# Minibinder mutations against a nucleotidyltransferase domain-containing protein

The target is a bacterial nucleotidyltransferase domain-containing protein.

Target sequence: MVESCATKTRTARRWPLIGRRLPPDVSAALKDLKGALSRLYGERLRGVYLYGSYARGDYTADSDVDVLIVLEGPVRPGEEIGRYNDIVSDICLKYDLLISTLPVAEETFQKGPRSFFEPVRREAVLL

Starting binder sequence: NGEDEEERRREALMMIEVARLNFGYLFKRWIETKIEENGEVTEEEVREKGEELMRRLVKYILKLL

The predicted pose of the binder on its target:
């Protein structure tokens, strides 16, 4: 039975637009992160996705918050991480969290290798 | 096929490099913040934080393999 869209939205759930139910500090950190990345990248930012244990709901106290940063055009990960590392690190320190980022080209996210990106595409939650 | 396997290997190595950068930048920023807030960071604090981050980095890398 396919659940109707109305069924998923009838409960006063505040999480469906942001993704899964998250601890408040994680939710706040991800909101700050998306806002800061949107300001940094503008239209080049194609999406920010939560994946991994926090997206699945099986995280522990030691789990990283896994974040995929989808960008238009070619992506050199070291270059992009260098651009935003202060943003991510400051948020990690503010909320006492470990956020692990992966910058990726939109094309790679859509068509990337089956070993990593297929499971990520299945579980990822758009922020 | 051999092309798919090579591509997966390249992807894994790239993701390991990305993980190294993420954890390295966080460690550096943590040290900077400790110095800014406290005027110093102790050898023991640096060792303990470094060991924590390395343990978590290893755990992350093992998930990729």
């Amino acid at each position: 039975m396919v659940e109707s869209c109305a069924t998923k939205t009838r409960t006063a759930r505040r999480w469906p637009l942001i993704g899964r139910r998250l601890p408040p500090d994680v939710s706040a950190a991800l909101k700050d992160l998306k806002g800061a990345l949107s300001r940094l990248y503008g239209e080049r930012l194609r999406g920010v996705y939560l994946y991994g244990s926090y997206a699945r709901g099986d995280y522990t106290a030691d789990s990283d918050v896994d974040v995929l940063i989808v960008l238009e055009g070619p992506v050199r990960p070291g270059e992009e991480i260098g651009r935003y590392n202060d943003i991510v690190s400051d948020i990690c320190l503010k909320y006492d969290l470990l956020i692990s980022t992966l910058p990726v080209a939109e094309e790679t996210f859509q068509k990337g290798p089956r070993s990593f990106f297929e499971p990520v595409r299945r579980e990822a939650v758009l922020l | 096929n051999g092309e798919d396997e090579e591509e997966r290997r390249r992807e894994a190595l790239m993701m390991i490099e990305v993980a190294r950068l993420n954890f390295g930048y966080l460690f550096k920023r943590w040290i900077e913040t400790k110095i800014e807030e406290n005027g110093e960071v102790t050898e023991e604090e640096v060792r303990e934080k470094g060991e924590e981050l390395m343990r978590r980095l290893v755990k992350y890398i093992l998930k990729l393999l």

All structures here are computed, and whether a mutation strengthens, weakens or maintains binding is also a prediction, not a measurement.

## Helix 1 against the target's T101 and N85

Trial 1 introduces E11V and N22E into the binder's first helix, and the result is a better predicted binder than the starting design. E11 lay against the target's P113, F116 and F117 and hydrogen bonded to S115. Valine keeps only P113 and F116, nonpolar rings that plausibly suit it better than a charged group. E22 preserves the asparagine's hydrogen bonds to the backbone and side chain of T101, on a target strand. Either mutation could be responsible, and both are carried forward in the reference, the best design so far.

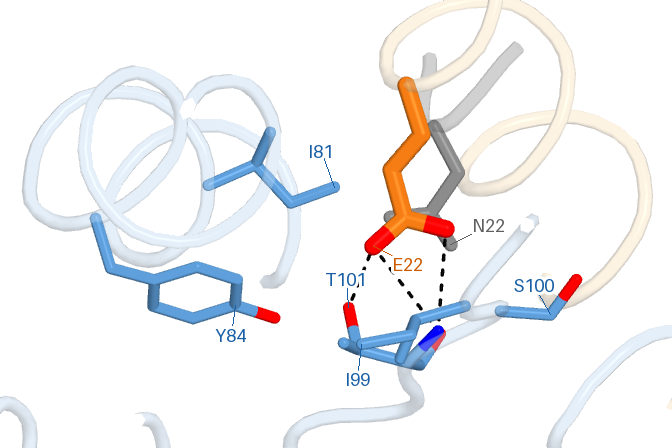
N22E near the target's I99, S100 and T101, with the old side chain in gray, the new one in orange and target residues in blue. These views use one predicted model apiece and draw its polar contacts as dashes; some don't hold up in repeat predictions, and the text doesn't count them.

In trial 2, V11E and Y25H make the modelled interaction weaker. The restored glutamate only grazes the target's S115, F116 and F117. Histidine leaves the target's I81, keeps N85 and adds a hydrogen bond to D86, while the binder's K59 loses its salt bridge to the target's D62. Poorer nonpolar packing may be the cause, but the cost cannot be divided between the mutations.

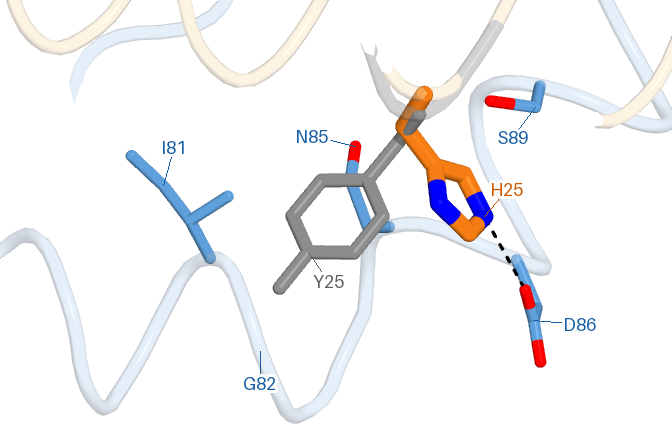
Y25H beside the target's I81, N85 and D86.

Trial 3 tests Y25W alone, which comes out behind in the prediction. Tyrosine rests on both I81 and N85 of a target helix, whereas tryptophan keeps only N85. The binder's L21 also loses touch with I81, so the larger ring may disturb the packing around it. New contacts from the binder's R56 to the target's D62 and S63 do not compensate.

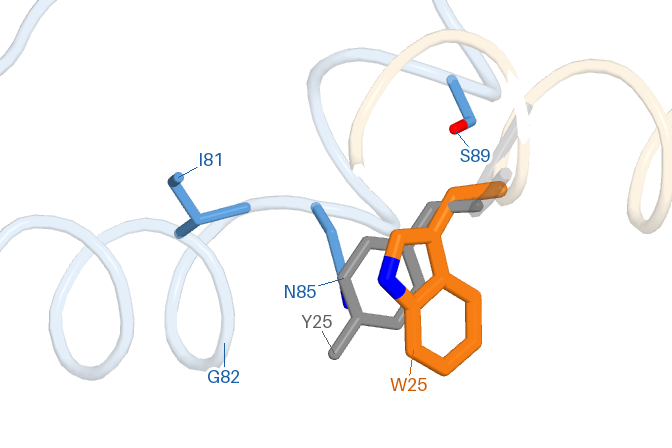
Y25W with the target's I81, G82, N85 and S89.

Trial 4 combines E22I with K59Y, in the binder's second helix, and predicted binding is greatly reduced. Isoleucine touches the target's I81, S100 and T101, but its side chain cannot hydrogen bond to T101. Tyrosine gives up the lysine's salt bridge to the target's D62 and hardly reaches that residue. The binder's K63 also loses its salt bridge to the target's D66. Polar pairings disappear on both helices, and either set could matter.

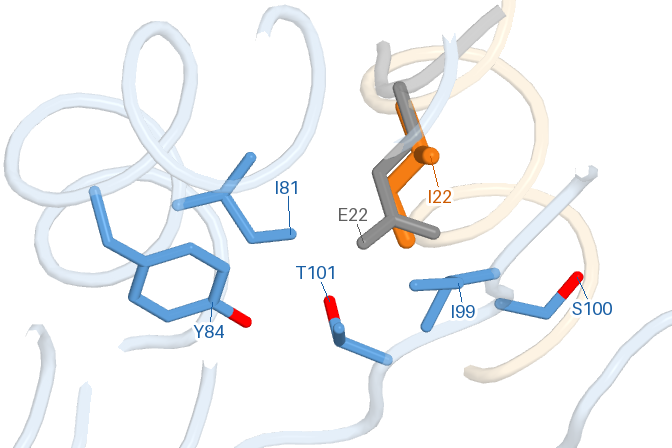
E22I next to the target's I81, S100 and T101.

With V18E and E22K, trial 5 is a much poorer predicted binder. E18 takes over the hydrogen bonds to the target's T101, while K22 bonds instead to S100 and the backbone of I99. This puts a carboxylate against the target's nonpolar I81, where valine sat, and the binder's Y25 loses its contact there. Burying that charge or reversing the one at position 22 could be costly, and keeping T101 bonded is evidently not enough.

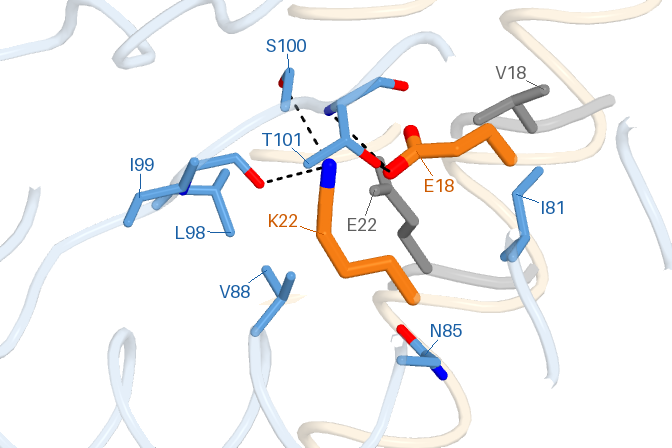
E22K and V18E among the target's I81, I99, S100 and T101.

## Helix 1 from the target's L93 to its P113

Trial 6 pairs E7S with R29Y and is predicted to bind worse. Serine touches the target's P113 as the glutamate did. Tyrosine keeps the arginine's packing on the target's S89 and L93 and adds D86, but the salt bridge to D90 becomes a neutral hydrogen bond. Removing a positive charge beside these aspartates is the likelier explanation, though neither mutation is tested alone.

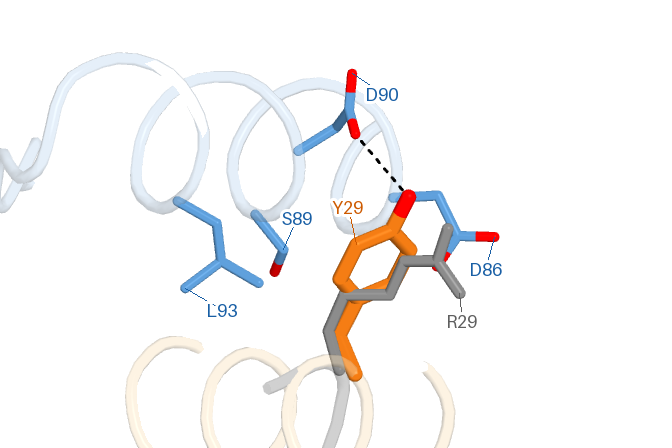
R29Y facing the target's D86, S89, D90 and L93.

Trial 7 makes the single mutation L26M, and the modelled interaction gets far weaker. Leucine sits against S89, C92 and L93 of the target helix. Methionine keeps C92 and reaches L98 but leaves L93, and its link to S89 is now a hydrogen bond from the binder's backbone. Since both residues are hydrophobic, the site probably depends on the branched shape of leucine.

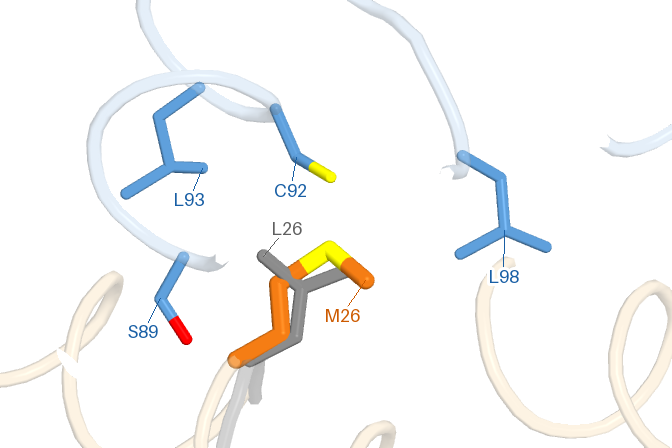
L26M amid the target's S89, C92, L93 and L98.

V11E and M15Q, in trial 8, leave the design far behind in the prediction. The partners do not change: position 11 still meets the target's P113 and F116, and position 15 its L102 and F116. The contacts alone therefore do not explain the drop. One possibility is that polar groups at both positions shed water against this hydrophobic patch without gaining hydrogen bonds in return.

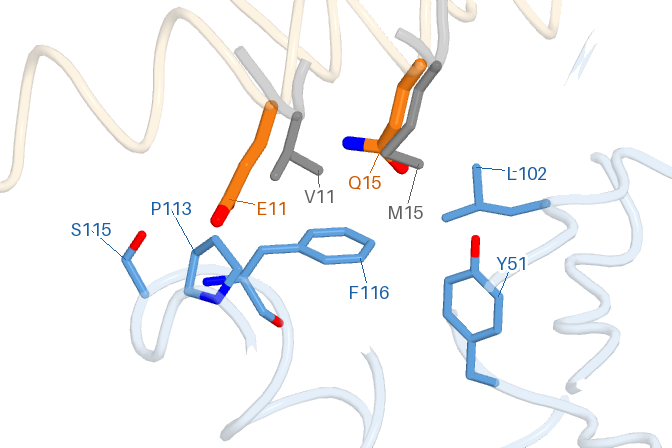
M15Q and V11E by the target's L102, P113 and F116.

Trial 9 is E7D, and predicted binding is essentially unchanged. The shorter acid still touches the target's P113, suggesting that the extra length of glutamate contributes little. The reference keeps E7.

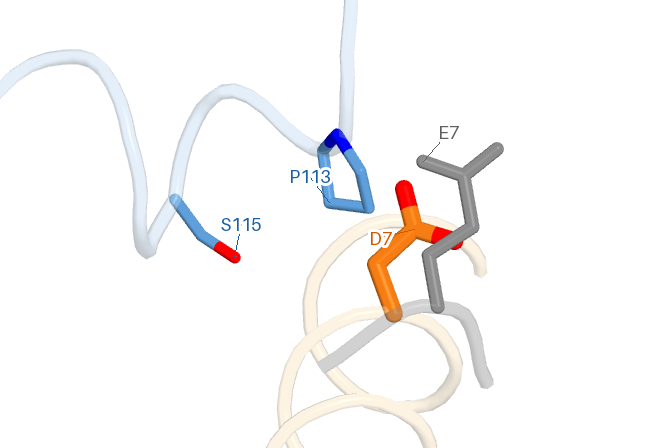
E7D near the target's P113 and S115.

In trial 10, V11A gives a poorer predicted binder. Alanine retains the target's F116 but no longer reaches P113. This isolates position 11 and suggests that being nonpolar is not sufficient: the side chain also needs enough bulk to span both rings.

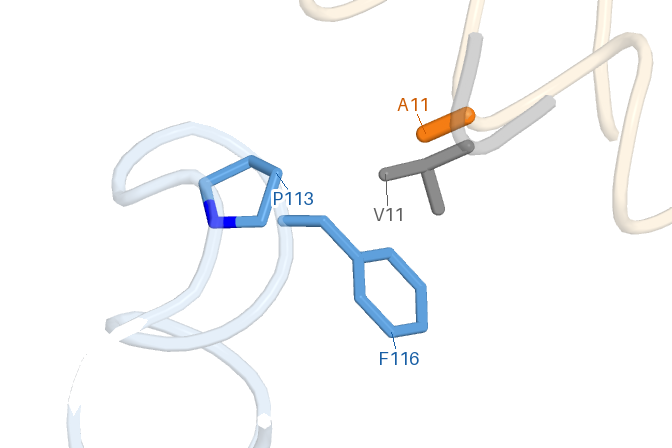
V11A opposite the target's P113 and F116.

Trial 11, with E7R and E22D, comes out level with the reference in the prediction. Arginine stays on the target's P113 and adds a hydrogen bond to the backbone of K111, while the binder's D4 gains contacts along the same loop. Aspartate preserves the hydrogen bonds to the target's T101, so a shorter acceptor appears adequate at position 22. Neither mutation is kept.

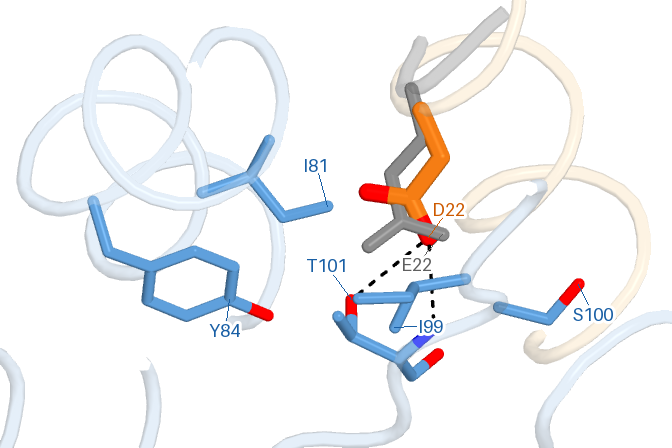
E22D alongside the target's I99, S100 and T101.

## Around the target's D64 and S100

Trial 12 introduces F23R in helix 1, and predicted binding is improved. Phenylalanine only leaned on the target's L98. Arginine keeps that contact, forms a salt bridge with the target's D64 and hydrogen bonds to S100. Its long aliphatic stem and charged tip seem well matched to a spot where a hydrophobic residue borders an acidic loop. The binder's R56 also gains contacts with D62 and S63 in that loop. This design becomes the reference.

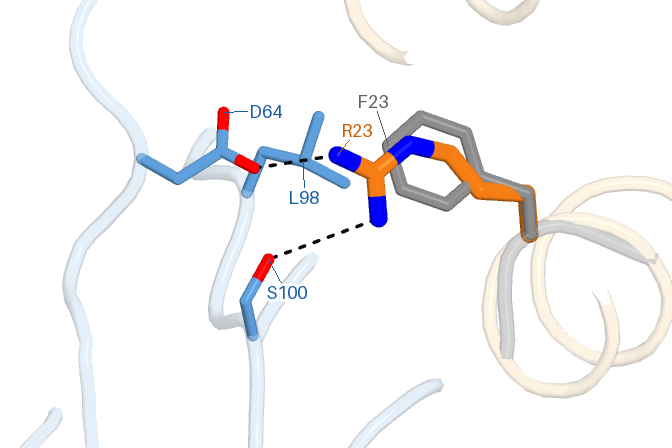
F23R with the target's D64, L98 and S100.

R23N follows in trial 13, and the design is predicted to bind worse. Short and uncharged, asparagine makes no lasting contact with the target, giving up D64, L98 and S100. The binder's R55 and R56 lose contacts with the target's D62, and its R8 leaves the target's S115. Position 23 appears to need reach and probably charge, as polarity alone does not suffice.

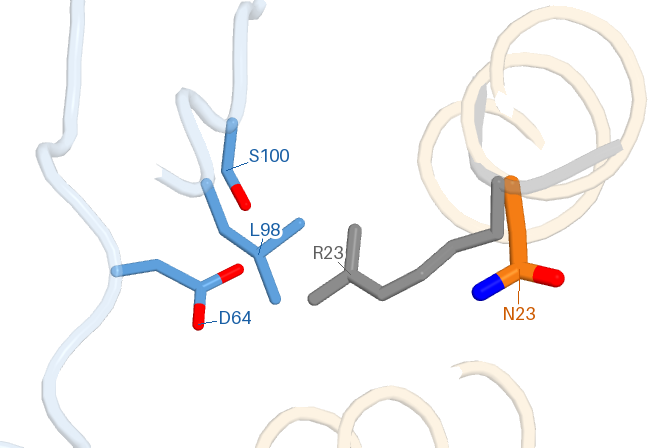
R23N across from the target's D64, L98 and S100.

Trial 14 places Y60K in helix 2, with no clear change in predicted binding. Lysine keeps the tyrosine's contact with the target's S100 and adds salt bridges to D64 and D66. These may add little because the binder's R23 and R56 already pair with D64, or because losing the ring offsets them. Y60 stays.

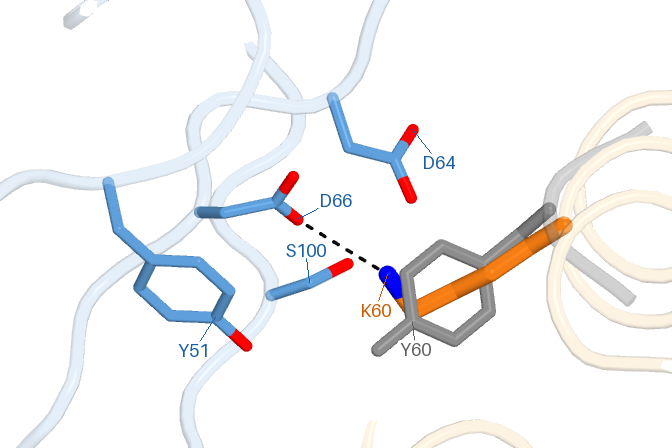
Y60K near the target's D64, D66 and S100.

## The contact face of helix 1

Trial 15 combines D4Q and E7D, and the modelled interaction is about as strong as before. The binder's backbone at position 4 hydrogen bonded to the target's S115, which glutamine now only brushes, and the binder's R8 loses S115 too. D7 remains on the target's P113. This end of the helix seems to contribute little, and the reference is retained.

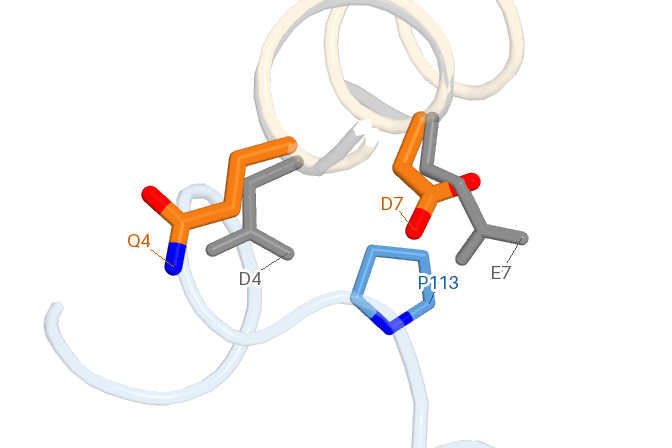
E7D and D4Q with the target's P113.

In trial 16, M15R is neither a better nor a poorer predicted binder. Arginine keeps the methionine's packing on the target's L102 and F116 and extends to Y51, while the binder's R23 loses its hydrogen bond to the target's S100. The arginine's stem can probably stand in for methionine, so the loss in trial 8 does not mean that position 15 excludes every polar residue. M15 is kept.

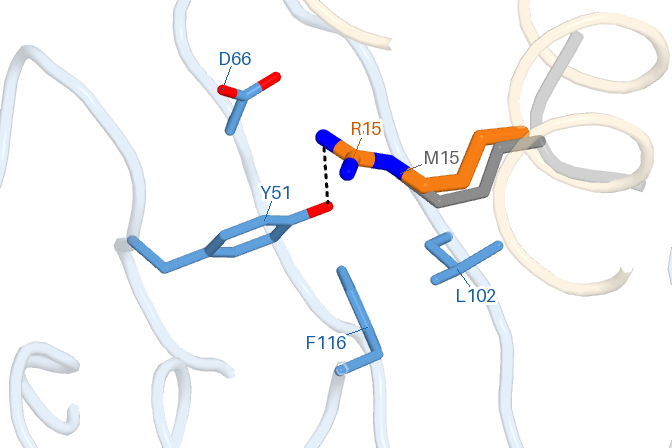
M15R among the target's Y51, L102 and F116.

Trial 17 shortens the side chain at position 18 with V18A, and predicted binding holds steady. Valine packed against the target's I81, whereas alanine only skims I81 and T101. The binder's Y25 picks up the target's G82, and its Y60 picks up D64. Unlike position 11, this position seems able to spare the bulk of valine, though the mutation is not adopted.

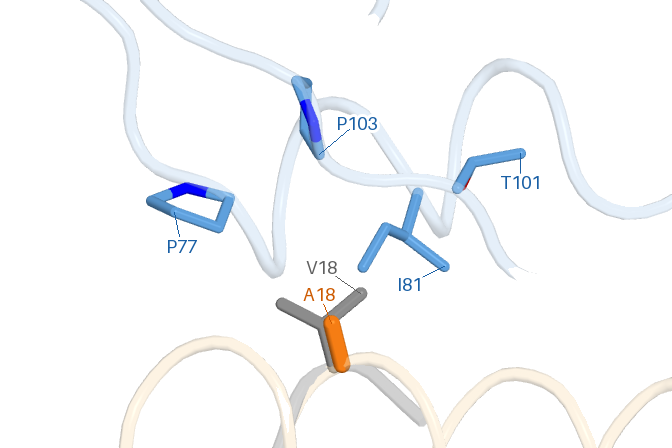
V18A beside the target's P77, I81 and T101.

Y25T, in trial 18, is predicted to bind about as well as the reference. Threonine leaves the target's I81 but touches N85 and hydrogen bonds to it. Elsewhere, the binder's D4 gains hydrogen bonds to the target's R114 and S115, while R23 loses its bond to S100 and R29 its contact with L93. An aromatic ring thus appears dispensable, and losing the I81 contact at position 25 cannot by itself explain trials 2 and 3. The reference keeps Y25.

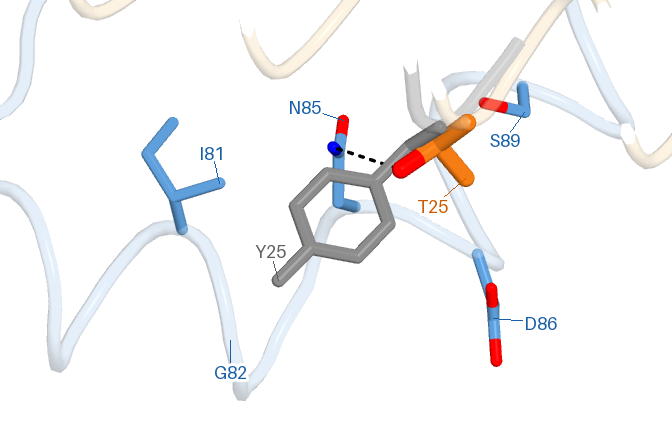
Y25T next to the target's I81, N85 and D86.

Trial 19 joins E7D with L26K, and the design is predicted to bind far worse. D7 still touches the target's P113. Lysine keeps the target's S89 and C92, reaches L98 and hydrogen bonds to the backbone of I99, but like methionine it abandons L93. Because E7D made no clear difference in trials 9 and 15, L26K is the probable cause, bringing an unbranched, charged side chain into a largely nonpolar site.

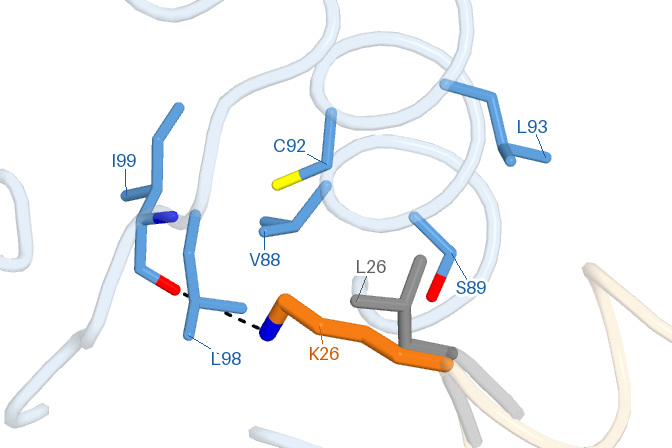
L26K surrounded by the target's S89, C92, L93, L98 and I99.

## The interface as a whole

The best design is the one from trial 12, carrying E11V, N22E and F23R. It is a much better predicted binder than the starting design, and its interface is modelled with confidence.

Final binder sequence: NGEDEEERRRVALMMIEVARLERGYLFKRWIETKIEENGEVTEEEVREKGEELMRRLVKYILKLL

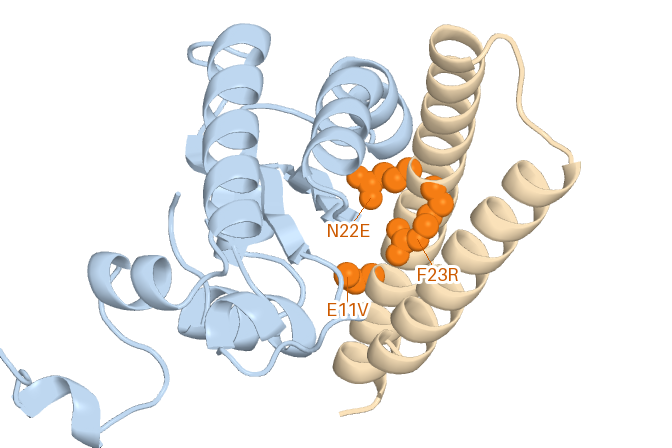
The whole final complex, with the target in pale blue, the binder in pale orange and the side chains that differ from the start as orange spheres.

The predictions favor a first helix with well-fitted nonpolar side chains at positions 11 and 26. Leucine at 26 meets the target's S89, C92 and L93, and even methionine is a poor substitute. Valine at 11 spans the target's P113 and F116. Alanine falls short there, and both trials that restore glutamate alongside another mutation come out behind.

Between these positions, the predictions favor arginine at 23, bridging the target's L98, S100 and D64, and a hydrogen bond acceptor such as glutamate or aspartate at 22, facing T101. Positive charges at binder positions 29 and 59, opposite the target's D90 and D62, look worth keeping, although that evidence comes only from paired mutations. Further salt bridges from position 60 bring no predicted gain.

There is more freedom at binder positions 4 and 7, and the predictions accept methionine or arginine at 15, valine or alanine at 18, and tyrosine or threonine at 25. They argue against replacing L26, shrinking V11, putting a short neutral residue at 23 or placing tryptophan at 25. Isoleucine or lysine at 22, glutamate at 18 and glutamine at 15 also call for caution, as each appears only in a pair with a large predicted loss.